The target is the Pseudomonas protein PnpD.

Target sequence: MALHHKLCHTLGVTFNLPHAETHTIVLPDAIAYNEDHAKAQTARISFALGVEGTVPGAALALYDLAVELGAPTALESLGVGEGDMQRAADIALQNPYWNPAPIEHDAILKLLSNALQGNRPA

Starting binder sequence: QVWAWLIEQLAPLLEADDRDYRRIWRRIKRRSRRLVRRIRRRAKNRRRRSREESILFRLFRRLARRAA

All structures and effects here are computed rather than measured, with each effect drawn from a comparison of predicted interfaces.

Problem: The starting binder is the first baseline. What happens when it receives L14S in helix 1 and R51F in helix 3?

Solution: The pair is predicted to diminish binding sharply, and both mutations are dropped. Binder Leu14 rests against target Ile31 and Ile45, while binder Arg51 only grazes target Glu68. The mutant cannot be placed reliably on the target. Putting a small, polar serine against two isoleucines is a plausible cause, though the mutations are not tested separately.

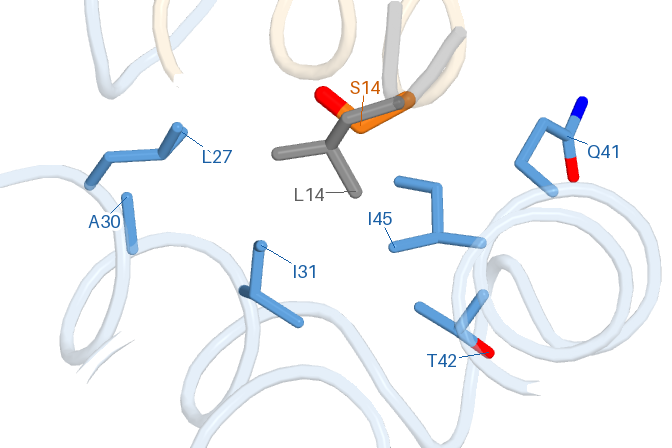
L14S near target Ile31 and Ile45, with the old side chain in gray, the new one in orange and target residues in blue. Here and below, any dashes link polar atoms that lie close in one sampled model; the text goes by what most predictions agree on, which may be fewer bonds.

Problem: How does the baseline respond to L14T together with D17L, in the loop after helix 1?

Solution: The predicted effect is strongly negative, so the baseline stands. No dependable binding arrangement emerges. Binder Asp17 has no lasting contact to lose, so suspicion falls on Leu14, since threonine is shorter and more polar and probably covers target Ile31 and Ile45 poorly.

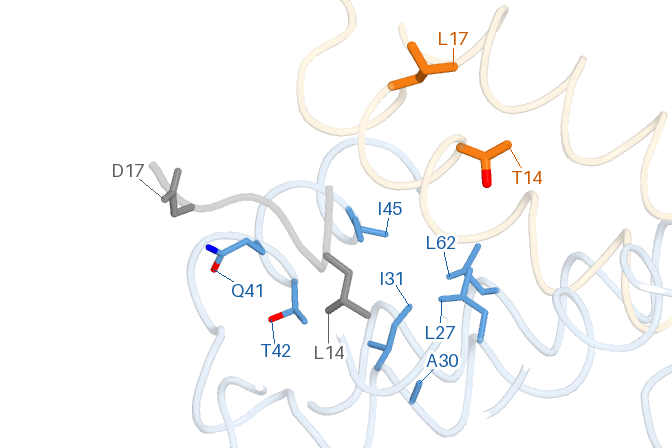
L14T and D17L, shown with target Ile31, Gln41 and Ile45.

Problem: What follows from L13F in helix 1 plus R66Q in the C-terminal loop?

Solution: This design is predicted to boost binding and becomes the baseline. Binder Leu13 touches only target Ile45, whereas the broader phenylalanine also reaches Gln41 and Arg44. Binder Gln66 keeps the old arginine's contact with target Phe47, leans on Arg44 and hydrogen-bonds to its backbone. It also removes a positive charge beside that target arginine. Either mutation could be responsible for the gain.

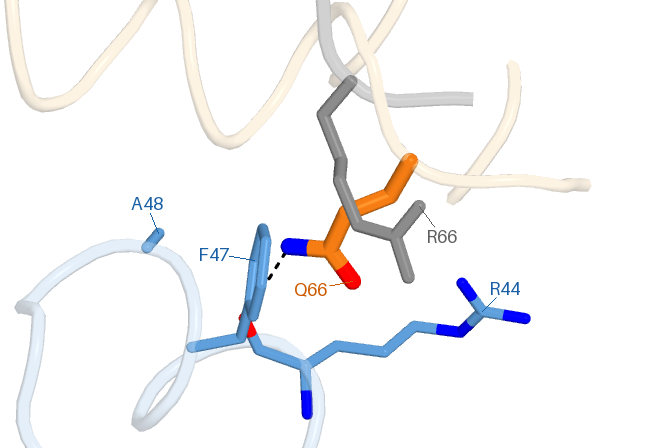
R66Q beside target Arg44, Phe47 and Ala48.

Problem: With Phe13 and Gln66 in place, what do E15D in helix 1 and Q66I do?

Solution: They are predicted to be highly deleterious and are discarded. Binder Glu15 hydrogen-bonds to the backbone of target Ala2, Leu3 and His4, and Gln66 to that of target Arg44. The mutant's position on the target is uncertain. Aspartate keeps the charge but may fall short of its partners, and an isoleucine side chain cannot form hydrogen bonds.

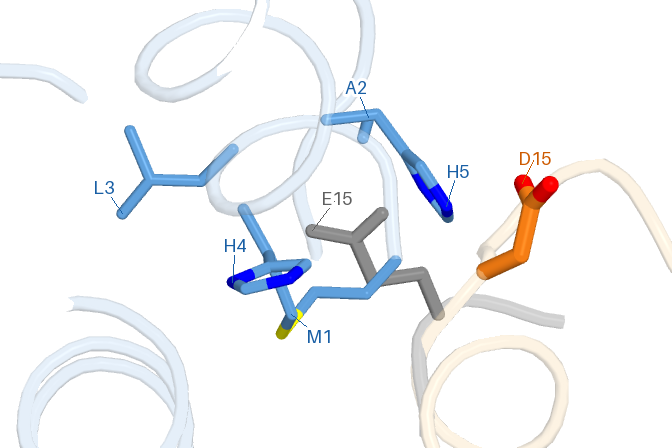
E15D next to target residues Met1 through His5.

Problem: Helix 3 receives L59W and L63E. How does the design fare?

Solution: Binding is predicted to diminish greatly, and neither mutation stays. Binder Leu59 lies against target Ala48 and Leu49, and Leu63 against Ala48. With no trustworthy model of the new complex, one can only infer that tryptophan crowds this nonpolar patch or that glutamate brings it an unwelcome charge.

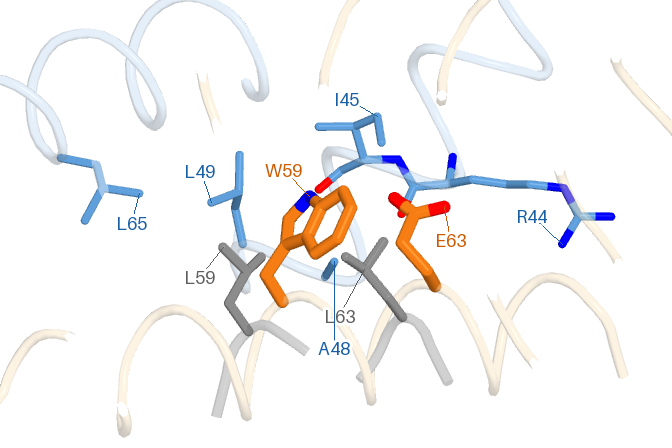
L59W and L63E, shown with target Ala48, Leu49 and Leu65.

Problem: What is the effect of pairing E15Y with I55N in helix 3?

Solution: The predicted effect is large and negative, leaving the baseline unchanged. Again no reliable placement is found. Tyrosine probably cannot reproduce the hydrogen bonds from binder Glu15 to the target's N-terminal backbone. Asparagine also puts a polar group where binder Ile55 leans on target Glu68, which may add to the cost.

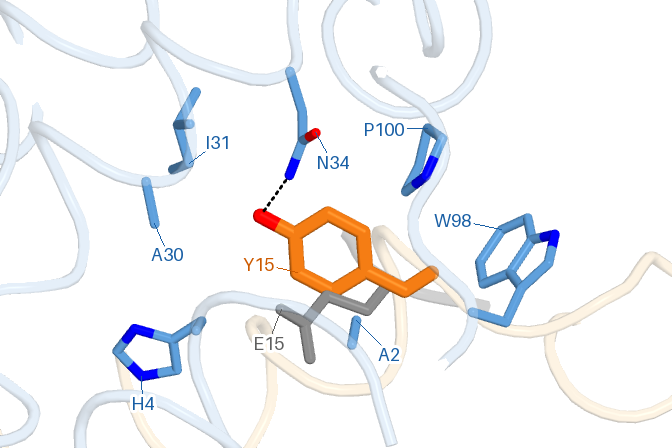
E15Y, shown with target Ala2, His4, Ile31 and Trp98.

Problem: How do the adjacent helix 3 mutations R51W and E52D compare with the baseline?

Solution: They are predicted to be deleterious and are set aside. In this baseline, binder Arg51 forms a salt bridge with target Glu68 and hydrogen-bonds to its backbone, while binder Glu52 touches target Leu69. Neither replacement keeps a consistent contact, probably because tryptophan lacks the charge and aspartate the reach.

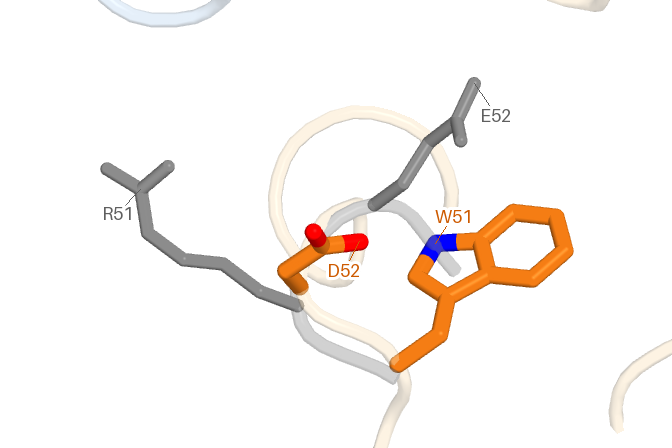
R51W and E52D on the binder, with no target residue close enough to be drawn.

Problem: What comes of two conservative mutations in helix 3, L59M and R62K?

Solution: The pair is predicted to diminish binding, so the baseline holds. Binder Met59 touches target Ala48 and Leu49, just as leucine does. Binder Lys62 retains arginine's contacts with target Phe47 and Ala48, including the hydrogen bond to the Phe47 backbone, but loses the salt bridge to target Glu52. Arginine's longer, forked side chain may be needed to serve both sites, although methionine could share the blame.

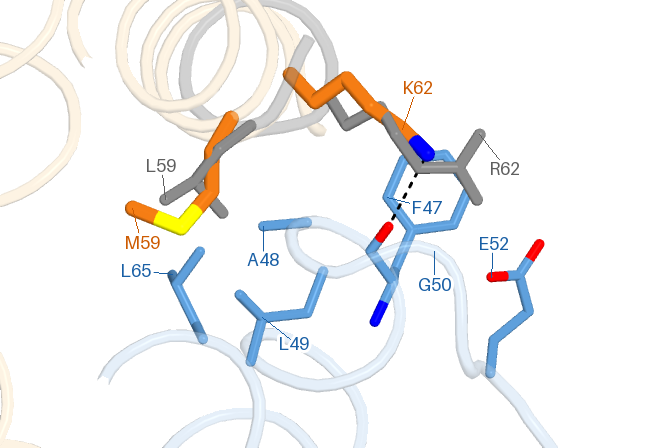
R62K and L59M near target Phe47, Ala48, Leu49 and Glu52.

Problem: What happens when helix 1 takes A11T and L14R?

Solution: A steep drop in binding is predicted, and the design is rejected. Binder Ala11 sits against target His4, and Leu14 against Ile31, Gln41 and Ile45. The mutant has no well-defined place on the target. Arginine, like serine and threonine, brings polarity to a largely greasy site, which suggests that position 14 needs a hydrophobic residue.

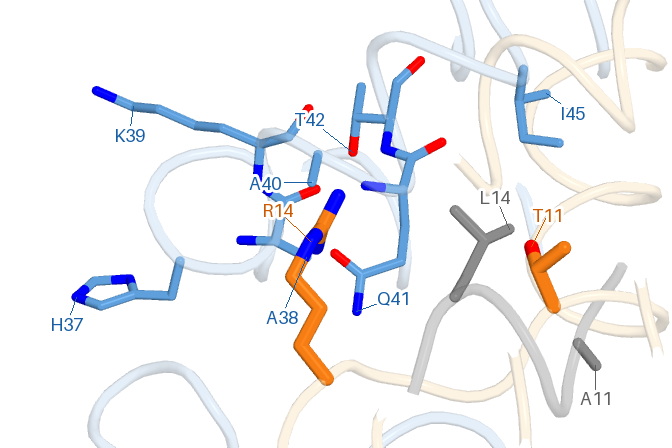
L14R and A11T, shown with target Ala38, Gln41 and Ile45.

Problem: What does W3F, near the start of helix 1, do on its own?

Solution: It is predicted to be beneficial and joins the baseline. Binder Phe3 touches the same target residues as tryptophan: Thr24, Leu65, Ala66, Leu69 and Ala71. It gives up a hydrogen bond to Thr24, while binder Ala11 gains contact with target Leu27. The smaller ring may fit this mostly nonpolar pocket more comfortably, letting the helix settle.

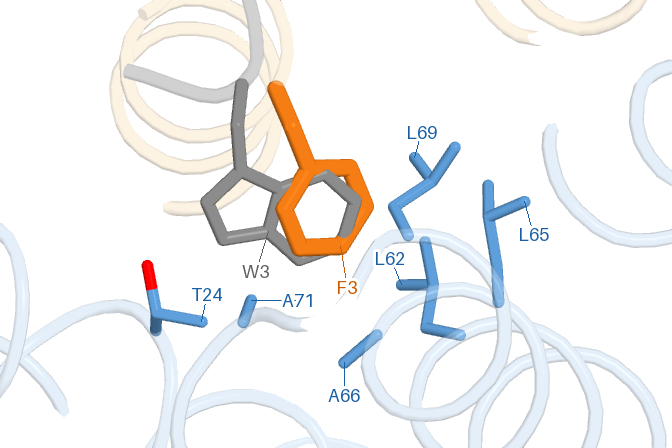
W3F among target Thr24, Leu65, Ala66, Leu69 and Ala71.

Problem: How does A67P in the C-terminal loop affect the baseline, which now carries Phe3?

Solution: The mutation is predicted to be neutral and is not adopted. Binder residue 67 hydrogen-bonds to target Arg44 through its backbone in both designs. Proline retains the backbone carbonyl, which probably explains why the bond survives.

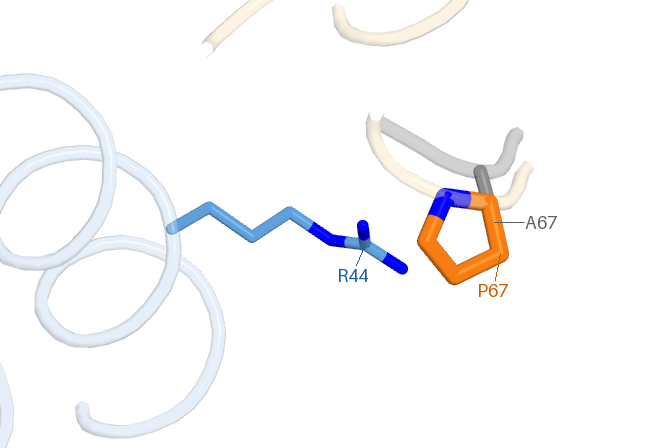
A67P beside target Arg44.

Problem: What results from A4S in helix 1 combined with R51P?

Solution: The predicted effect is negative, and both are left behind. Alanine and serine at binder position 4 each just brush target Ala20 and Thr24. The clearer change is at position 51, where proline forfeits the salt bridge to target Glu68 and may also distort helix 3.

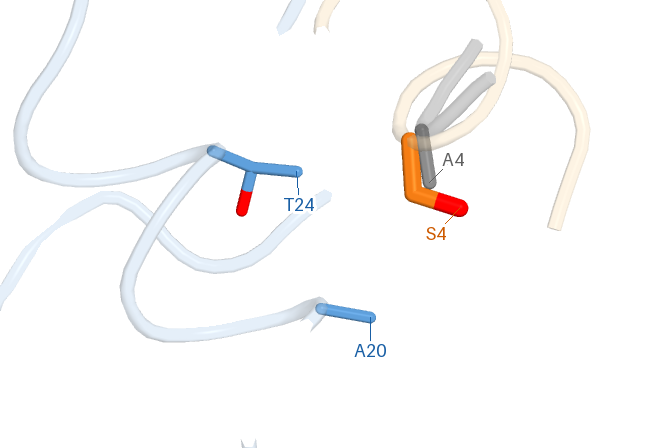
A4S near target Ala20 and Thr24.

Problem: How does a design with L10Y in helix 1 and L59P in helix 3 fare?

Solution: It is predicted to be severely deleterious and goes no further. Binder Leu10 meets target Ile45 and Leu62, and Leu59 meets Ala48 and Leu49. The mutant complex cannot be modelled with confidence. Tyrosine may be too large or polar for its site, and a proline in mid-helix is likely to disrupt the fold.

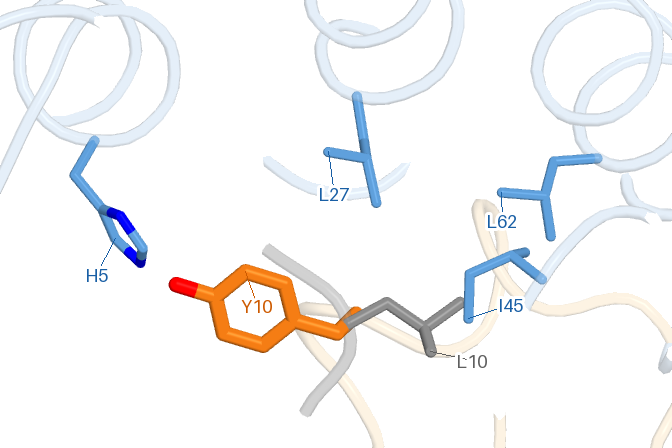
L10Y, shown with target Leu27, Ile45 and Leu62.

Problem: What is the effect of I7V in helix 1 with R49L in the loop before helix 3?

Solution: Together they are predicted to boost binding, and both enter the baseline. Binder Val7 keeps isoleucine's contacts with target His23, Thr24 and Leu27, and neither residue at position 49 holds a lasting contact. Elsewhere, binder Ile55 moves from target Glu68 to Leu65, and Gln66 gains another hydrogen bond to target Arg44. A subtle reseating may help, but the contacts at the mutated positions do not explain the gain.

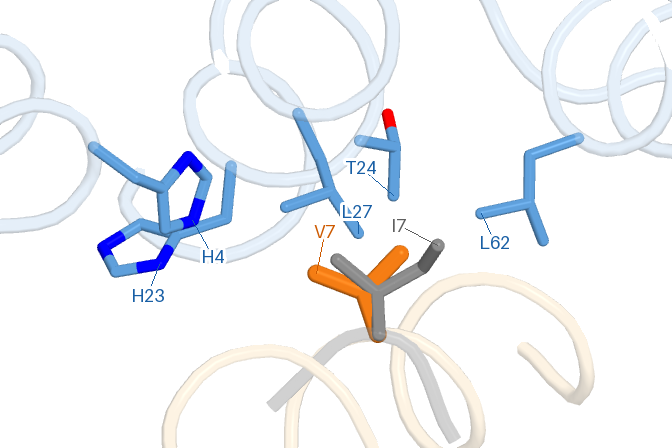
I7V against target His23, Thr24 and Leu27.

Problem: Starting from this baseline, what do Y21R in helix 2 and I55T do?

Solution: They are predicted to diminish binding markedly and are not kept. Binder Tyr21 touches target Ala40 and Gln41 and hydrogen-bonds to Arg44, whereas arginine keeps only the Gln41 contact. Binder Thr55 touches target Glu68 and Leu69 and hydrogen-bonds to Glu68, but gives up isoleucine's contact with Leu65. The new bond evidently does not offset the losses.

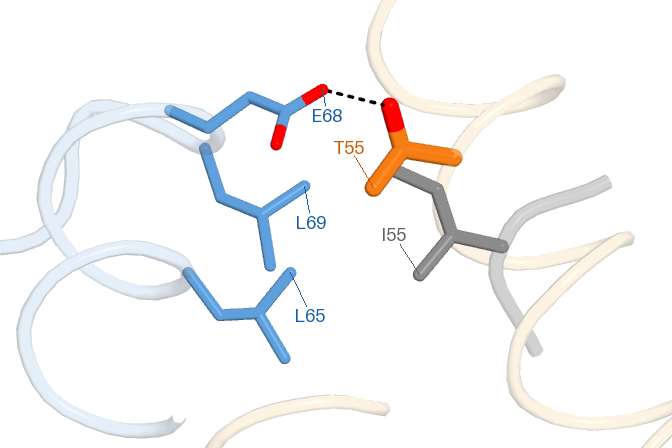
I55T near target Leu65, Glu68 and Leu69.

Problem: What happens with A11G in helix 1 and R62N in helix 3?

Solution: The predicted effect is strongly negative, so the baseline remains. Position 11 barely meets the target with either residue, though glycine may loosen the helix. Binder Asn62 only skims target Ala48, Leu49 and Gly50, losing arginine's hydrogen bond to the Phe47 backbone and its salt bridge to target Glu52. The binder also shifts, consistent with Arg62 acting as an anchor.

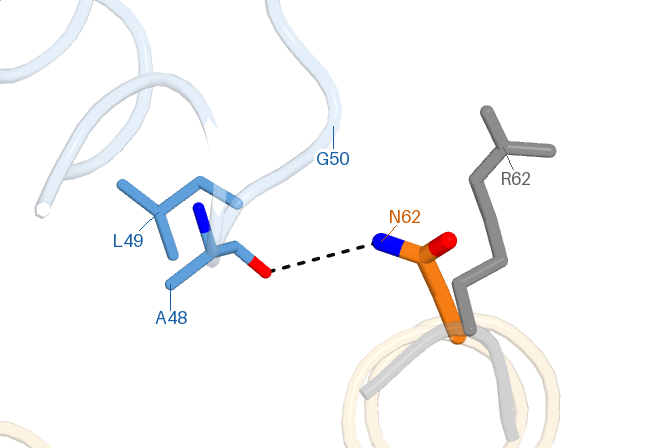
R62N near target Ala48, Leu49 and Gly50.

Problem: How does the baseline respond to R51N together with Q66W?

Solution: This combination is predicted to be very deleterious and is dropped. Binder Asn51 loses arginine's salt bridge and hydrogen bond to target Glu68. Binder Trp66 still touches target Phe47 but makes neither of glutamine's hydrogen bonds to Arg44. Polar links thus disappear at both ends of helix 3, probably explaining the large loss.

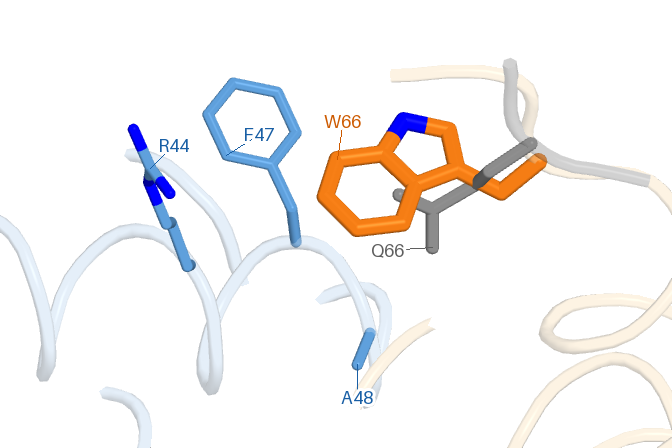
Q66W beside target Arg44, Phe47 and Ala48.

Problem: What does Y21R do without I55T?

Solution: Alone it is predicted to diminish binding, though less than the pair, and Tyr21 stays. Binder Arg21 again touches only target Gln41, losing Ala40 and the hydrogen bond to Arg44. Repulsion between the two arginines is a plausible reason. The milder outcome suggests that I55T adds a cost of its own in the paired design.

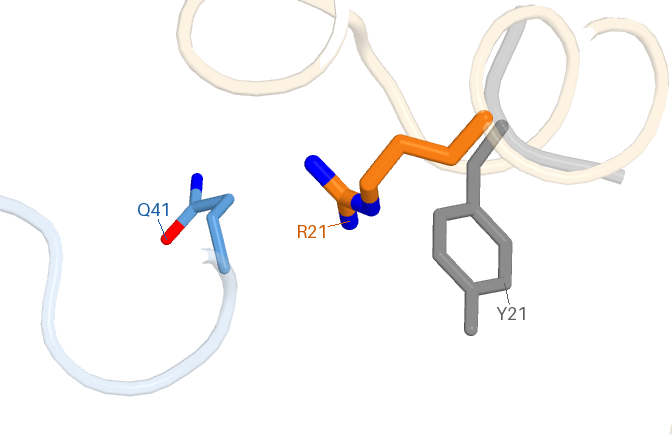
Y21R next to target Gln41.

Problem: What follows when F13L restores the original leucine and L59Y is added?

Solution: The predicted effect is negative, and neither is retained. Binder Leu13 keeps target Ile45 but loses phenylalanine's contacts with Gln41 and Arg44. Binder Tyr59 keeps target Leu49 and trades Ala48 for Leu65. This fits a preference for the ring at position 13, without separating it from the change at 59.

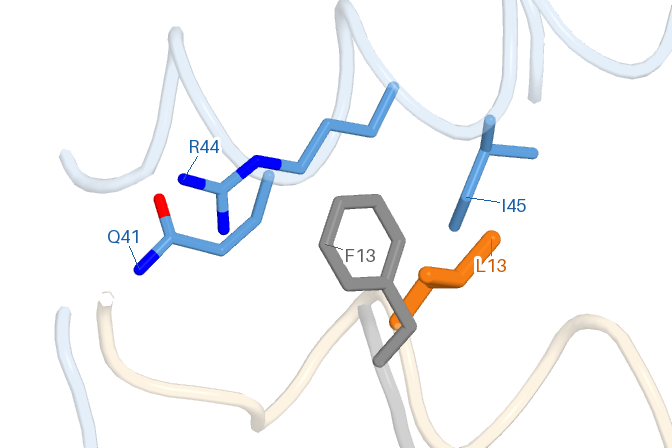
F13L beside target Gln41, Arg44 and Ile45.

The best design overall carries W3F, I7V, L13F, R49L and R66Q. It is predicted to bind far better than the starting binder, with a confidently modelled interface.

Final binder sequence: QVFAWLVEQLAPFLEADDRDYRRIWRRIKRRSRRLVRRIRRRAKNRRRLSREESILFRLFRRLARQAA

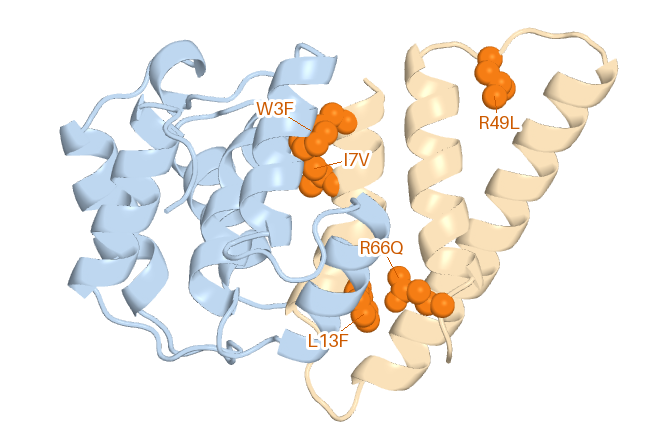
The final complex, with the target in pale blue, the binder in pale orange and the side chains that differ from the start as orange spheres.

Against PnpD, the predictions favor a hydrophobic face on binder helix 1. Phe3 suits the pocket around target Thr24, Leu65 and Leu69 better than tryptophan. Val7 lies by target Leu27, while Leu10, Phe13 and Leu14 gather around target Ile45. On binder helix 3, the favored residues are aliphatic, with Ile55 against target Leu65 and Leu59 and Leu63 over the Ala48 patch.

Around this core, the predictions favor polar side chains with enough reach: binder Glu15 for the target's N-terminal backbone, Arg51 for target Glu68, and Arg62 for the target's Phe47 backbone and Glu52. Target Arg44 is best met by uncharged hydrogen-bonding partners, binder Tyr21 and Gln66.

The predictions disfavor polar residues at binder positions 14 and 55, arginine at 21, large rings at 59, proline within helix 3, and any shortening or removal of the polar anchors. Most of these preferences come from paired mutations, so they are less certain than those for Phe3 and Tyr21, where single mutations isolate the effect.